Biochemist: How does a small protein grip a surface where greasy patches and exposed strand edges lie among charged side chains? That is the problem on the outer-membrane lipoprotein LolB.

The target: MRRLAVIASLAWALGGCATVAPPPQAAIPVPLADAWTLQGRLGVQTERESLSGQIRWQHGGGVDQVLLTSPLGQGVARIVRDPEGVSLELPGQPVRRATDVDTLTRDALGYELPVAGLAWWIQARPDPLREAAVALGDDGRPARIVQDGWTIDYLQYGADARPRKLVVSRAGLEIRLVADSWQSAP

The starting minibinder: NPDRYYDENGRSILGRLFDGPDPAAQEAAYEAFFDDEDDLNAPSVYTNRRALREYRARQAARRARRRQ

Modelled complex:
């Protein structure tokens, strides 16, 4: 009786170790594109409010054009980043411009929107010009990036191997993004 | 002064421009942001289930602290 129990216990332990399998897929590289259009949903949570809406982002030719719209489709904010600077358009207000996106969004909105970094993070890369910490998930793709005091958590990758759901956060601010469609320019 | 970015109802410029329904509806929409069942069950997607569970736990703890 005791001898059989010992043998069974050893077999269980060996069986447990043998059940560790490699991921179902080899590590799939996340595509990197020089130009793209993203359509999706954006959520922002601060200490005072939560809001959600739609985003359309065109990236290419050294230009970022970000359009935020309400759930009903009305334009709410347009951010343009180009080599000369950053501009912000809000309904019924003059266009604001600055050389620094952090200053512009902080002064206009009361919180920072990290557009320059986010252009890399939505492709699962850190901005290559600055240091970052990258932690990989079980599938060999980034699960978390920490850069510039931001934490980026990748909750889901889509069938195109691109981030589908991610959270970008720092103390007092959380930005949620769902990429509903992604198109690379030829 | 941080209060210059918010109106008397506690809404920011973006908050007002999103044509906001009452704050409870906005909060509910935000809390359900990643819970679209079709997205979670779509074939050929990879969900980091540990990270998603941790995210949901953090949101539940946040909701409990606010105590609506």

Structural biologist: All structures and outcomes here are computed, not measured. Mutations are always in the binder, and the partners they touch are the target's. Each variant is compared with the parent, the best design so far.

Biochemist: What about asparagine in place of Gln26 and threonine in place of Asp39?

Structural biologist: Gln26 grazes Ser50 through Ser52, and Asp39 forms a salt bridge with Arg164. Predicted binding is about unchanged, so the parent stays. Thr39 hydrogen-bonds to Lys165, perhaps offsetting the lost bridge.

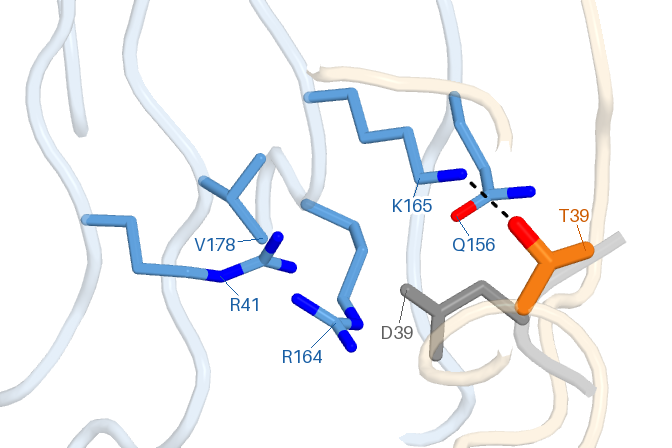
Threonine (orange) in place of Asp39 (gray), with target Arg164 and Lys165 (blue). In every panel, a dashed line is a polar contact in that particular model; the discussion ignores those that don't recur across predictions.

Biochemist: Lysine in place of Gly15, glutamine in place of Asp39 and tyrosine in place of Leu40?

Structural biologist: Asp39 pairs with Arg164, while Gly15 and Leu40 hardly reach the target. The prediction is level. Lys15 bonds to the Ser50 backbone, Gln39 rests on Arg164, and binder Asp36 takes over the bridge, which may compensate.

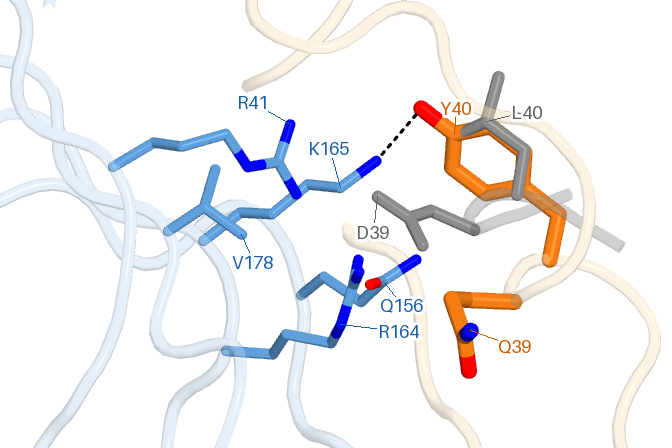
Glutamine in place of Asp39 and tyrosine in place of Leu40, with target Gln156, Arg164 and Lys165.

Biochemist: Leucine in place of Phe18 and glycine in place of Ser44?

Structural biologist: Phe18 covers target Leu51 through Gly53, Thr69, Ser70 and Val76; Ser44 touches Ala159. The pair is predicted to strengthen binding and is carried forward. Leu18 meets Leu68, Thr69 and Val76, while Gly44 makes little contact. Leucine may fit this patch better, though neither mutation is isolated.

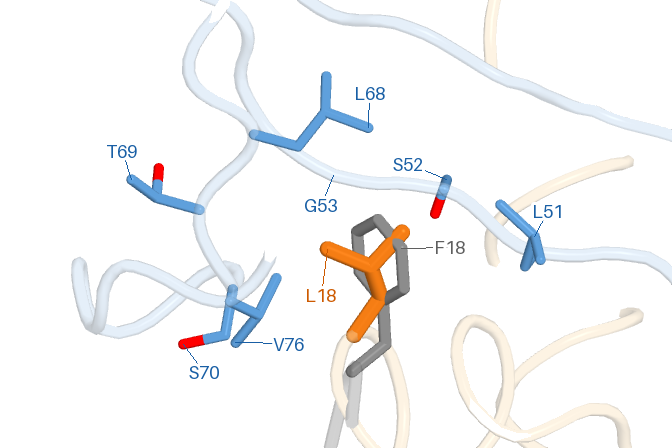
Leucine in place of Phe18, with target Leu68, Thr69 and Val76.

Biochemist: Histidine in place of Ile13 and of Arg62, with tryptophan in place of Leu18?

Structural biologist: Ile13 skims Leu90, Leu18 occupies that patch, and Arg62 bonds to Gln45. The calculation has no preference. His13 bonds to the Ala108 backbone, His62 keeps Gln45, and Trp18 spreads out to Leu42, so the patch apparently has room for a large ring.

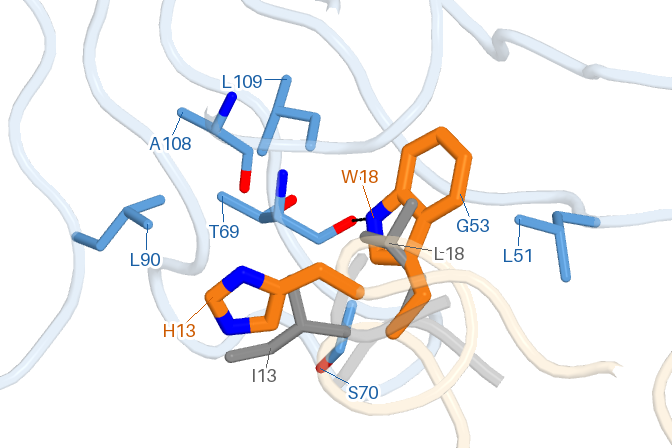
Tryptophan in place of Leu18 and histidine in place of Ile13, with target Thr69, Ala108 and Leu109.

Biochemist: Methionine in place of Phe33 and tyrosine in place of Arg62?

Structural biologist: Phe33 lies across Arg41 through Gly43, Ser52, Arg176 and Val178; Arg62 holds Gln45. Expected binding is similar. Met33 keeps most of those partners and Tyr62 still leans on Gln45, so both seem adequate substitutes.

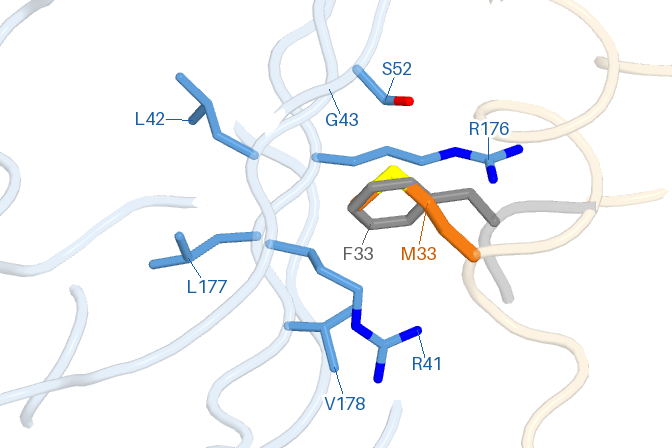
Methionine in place of Phe33, with target Arg41, Gly43 and Arg176.

Biochemist: Threonine in place of Ser12, methionine in place of Phe33 and leucine in place of Ala51?

Structural biologist: Ser12 bonds to Glu49, Phe33 sits as before, and Ala51 brushes Leu155. This variant comes out ahead in the prediction and becomes the parent. Thr12 keeps its bonds and adds packing against Gly110 and Tyr111, while binder Leu51 reaches Ala143 and Asp153. That added packing probably helps, since Met33 also appears in a neutral variant.

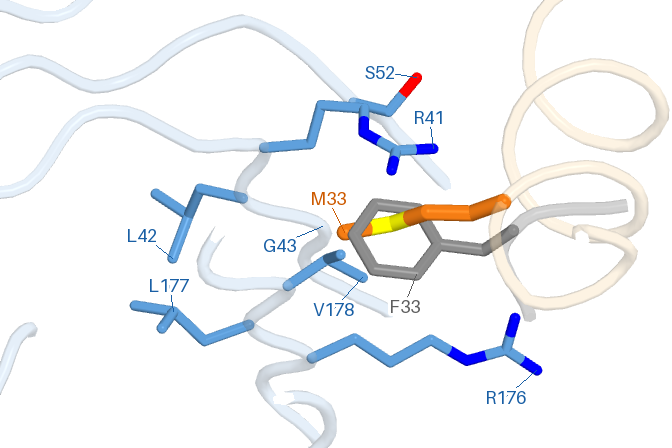
Methionine in place of Phe33, with target Leu42, Arg176 and Val178.

Biochemist: Aspartate in place of Glu31 and alanine in place of Glu54?

Structural biologist: Glu31 grazes Arg176, and Glu54 pairs with Arg144. The prediction hardly moves. Asp31 stays marginal and Ala54 loses contact, suggesting that bridge is dispensable.

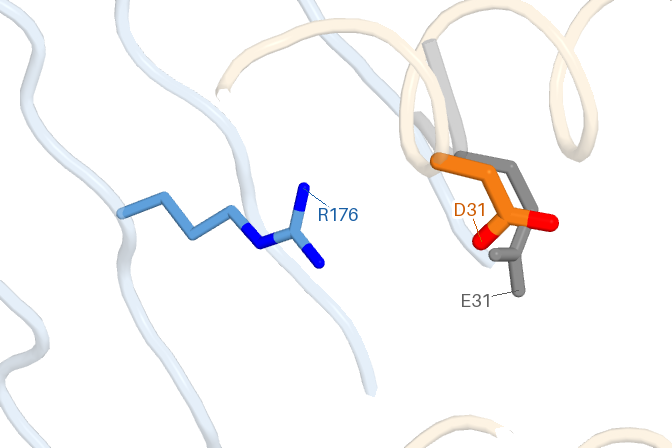
Aspartate in place of Glu31, with target Arg176.

Biochemist: Serine in place of Tyr5, leucine in place of Arg62 and histidine in place of Arg65?

Structural biologist: Tyr5 rests on Arg106 and Gly110 and bonds to Asp107; Arg62 engages Gln45 and Thr46; Arg65 pairs with Glu47. These mutations are predicted to weaken binding and are dropped. All three replacements make little or no contact, so any could be responsible.

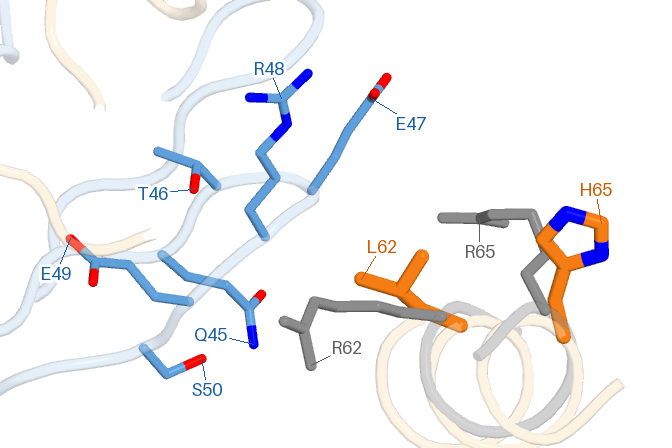
Leucine in place of Arg62 and histidine in place of Arg65, with target Gln45, Thr46 and Glu47.

Biochemist: Glutamate in place of Asp19, aspartate in place of Tyr46 and phenylalanine in place of Tyr55?

Structural biologist: Asp19 skims Pro71, Tyr46 contacts Asp139 and Tyr157, and Tyr55 bonds to Glu174 and Arg176. It is a computed tie. Asp46 keeps a backbone bond to Tyr157, and its attraction to Arg141 may balance repulsion from Asp139. Phe55 loses the hydroxyl's bonds but retains most ring packing.

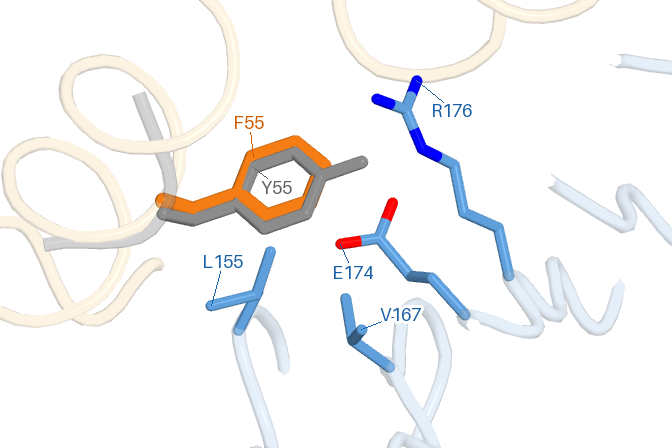
Phenylalanine in place of Tyr55, with target Leu155, Val167, Glu174 and Arg176.

Biochemist: Glutamine in place of Asp39 and phenylalanine in place of Val45?

Structural biologist: Asp39 pairs with Arg164, and Val45 touches Gln156 and Gly158. Predicted binding holds steady. Gln39 loses the bridge, while Phe45 extends to Ala159 and Arg164, possibly an even trade.

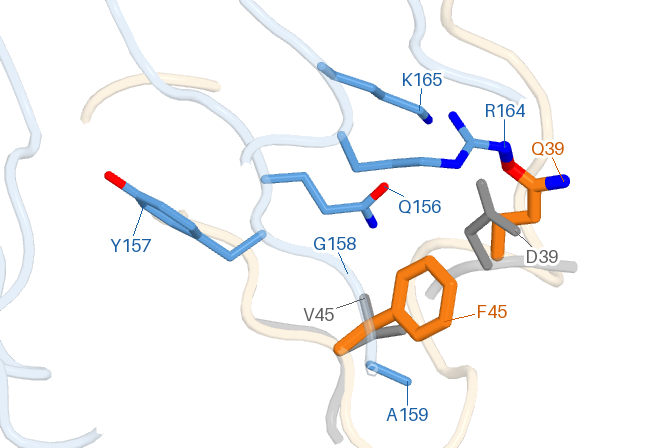
Phenylalanine in place of Val45 and glutamine in place of Asp39, with target Gln156, Ala159 and Arg164.

Biochemist: Alanine in place of Leu18, glutamine in place of Asn48 and glycine in place of Glu54?

Structural biologist: Leu18 contacts target Leu51, Gly53 and Val76; Asn48 pairs backbones with Leu155; Glu54 bridges to Arg144. This variant is expected to be a much weaker binder. Ala18 reaches only Val76, Gln48 loses the backbone bond, and Gly54 loses contact. An underfilled patch and the lost bond are plausible causes, and glycine may also loosen its helix.

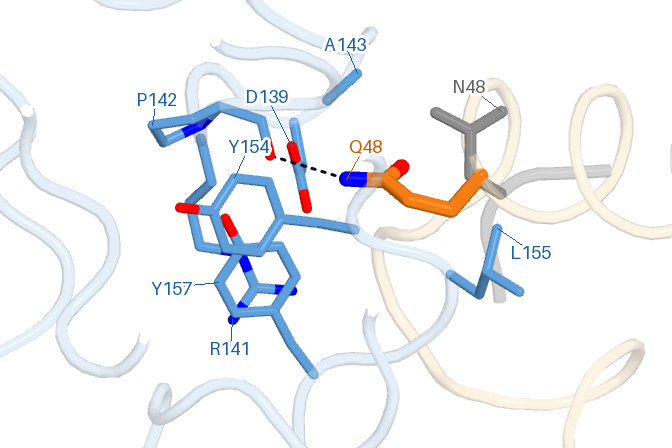
Glutamine in place of Asn48, with target Tyr154, Leu155 and Tyr157.

Biochemist: Aspartate in place of Tyr5, glutamate in place of Asp36 and valine in place of Arg58?

Structural biologist: Tyr5 engages Arg106, Asp107 and Gly110; Asp36 pairs with Arg164, and Arg58 with Asp153. The set is disfavored by the calculation. Glu36 adds a bridge to Arg41, but Asp5 and Val58 disengage. Both variants lacking Tyr5 fall behind, which implicates it without isolating it.

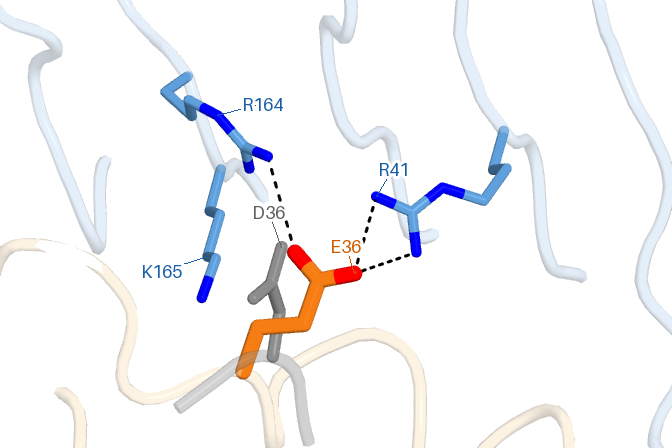
Glutamate in place of Asp36, with target Arg41, Arg164 and Lys165.

Biochemist: Alanine in place of Gln26, lysine in place of Tyr46 and glutamate in place of the binder's Leu51?

Structural biologist: Gln26 touches the target's Leu51, Tyr46 meets Asp139 and Tyr157, and binder Leu51 contacts Ala143 and Asp153. The combination is predicted to improve binding and becomes the parent. Lys46 keeps the backbone bond and pairs with Asp138, Glu51 stays on Ala143, and Ala26 only grazes Ser50. A positive charge plausibly suits that acidic loop, though the credit may be shared.

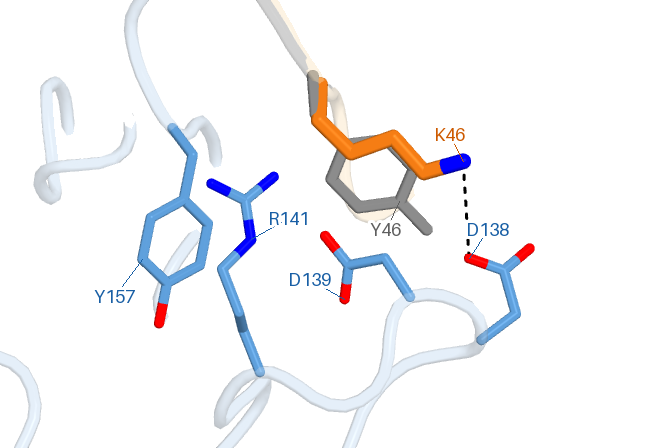
Lysine in place of Tyr46, with target Asp138, Asp139 and Tyr157.

Biochemist: Histidine in place of Arg11 and phenylalanine in place of Tyr30?

Structural biologist: Arg11 bridges to Glu49 and bonds to the Ser50 backbone. Tyr30 lies over Gly43 through Gln45, bonding to Glu174 and Arg176. This variant comes out behind in the prediction. His11 only hydrogen-bonds to Glu49, and Phe30 keeps the packing without the hydroxyl's bonds. Either polar loss could matter.

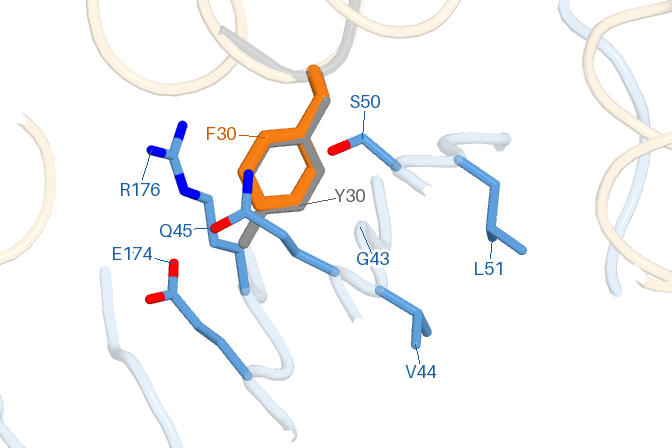
Phenylalanine in place of Tyr30, with target Gly43, Glu174 and Arg176.

Biochemist: Lysine in place of Arg11 and of Gln59, with tyrosine in place of Val45?

Structural biologist: Arg11 pairs with Glu49, Gln59 bonds to Gln45 and Glu174, and Val45 touches Gln156. Modelled binding is much the same. Lys59 bridges to Glu174 but nears the like-charged Arg176, and Tyr45 reaches Arg164. Lys11 preserves the Glu49 bridge, so a positive charge may suffice there.

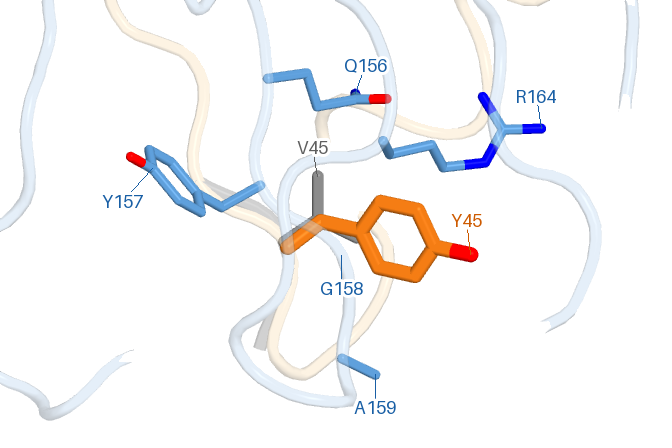
Tyrosine in place of Val45, with target Gln156, Ala159 and Arg164.

Biochemist: Asparagine in place of Asp3, isoleucine in place of Lys46 and alanine in place of Tyr55?

Structural biologist: Asp3 pairs with Arg48 and Lys46 with Asp138; Tyr55 spans Leu155, Val167, Glu174 and Arg176. The calculation rates it even with the parent. Asn3 hydrogen-bonds to Arg48, Ile46 keeps the backbone bond, and Ala55 touches only Leu155. The contacts don't explain why losing those bridges and a ring costs so little.

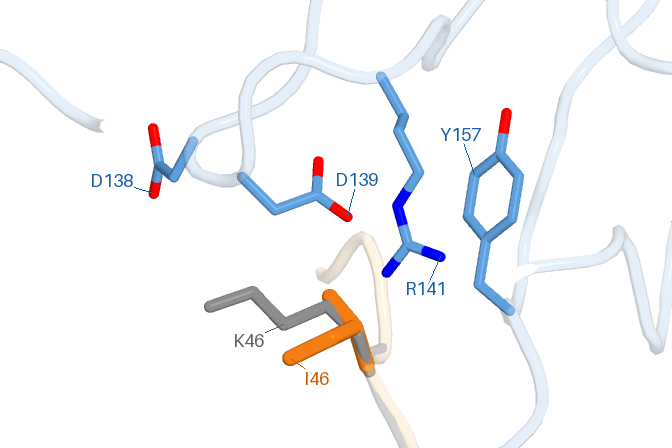
Isoleucine in place of Lys46, with target Asp138, Asp139 and Tyr157.

Biochemist: Leucine in place of Glu51 and tyrosine in place of Arg62?

Structural biologist: Glu51 rests on Ala143, and Arg62 engages Gln45 and the Thr46 backbone. No real change is predicted. Both replacements keep those contacts, which apparently need no charge.

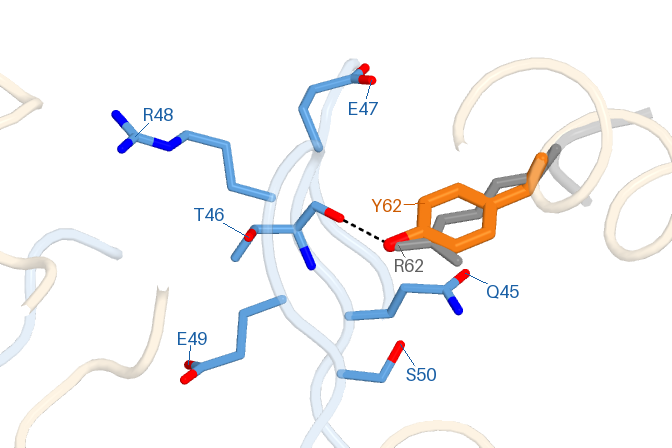
Tyrosine in place of Arg62, with target Gln45 and Thr46.

Biochemist: Which design leads overall?

Structural biologist: The current parent, predicted to bind far better than the start, with a confidently modelled interface. It carries Thr12, Leu18, Ala26, Met33, Gly44, Lys46 and Glu51.

Its sequence: NPDRYYDENGRTILGRLLDGPDPAAAEAAYEAMFDDEDDLNAPGVKTNRRELREYRARQAARRARRRQ

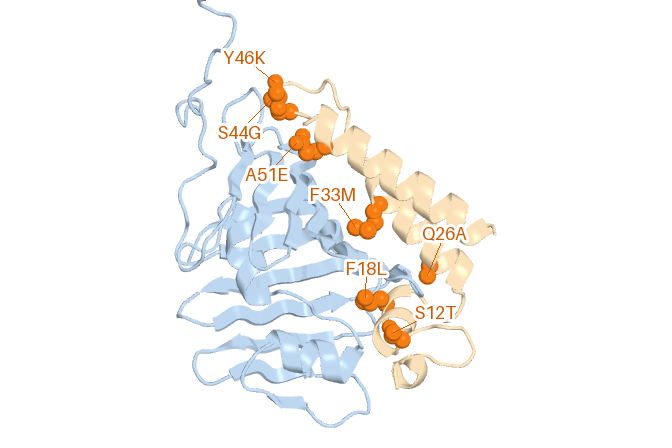
The final complex, with the target pale blue, the binder pale orange and side chains that differ from the start as orange spheres.

Biochemist: So what does this target want from a binder?

Structural biologist: Because the mutations come in groups, single positions are inferences. The predictions favor Tyr5 against target Arg106 through Gly110, and a positive residue at binder position 11 beside Thr12, both facing Glu49. They favor a substantial hydrophobic side chain at 18, and Tyr30 with its hydroxyl toward Glu174 and Arg176. Methionine or phenylalanine serves at 33, while binder Phe34, never varied, covers Leu155, Val167 and Val178.

Binder positions 46 and 48 hold the target's strand edge through their backbones, with lysine suitable but not essential at 46. Positions 39, 45 and 55 look tolerant, and extra contacts alone promise no gain. The predictions disfavor combinations that shrink binder residue 5 or 18, remove both the charge at 11 and the hydroxyl at 30, or break the backbone bond at 48.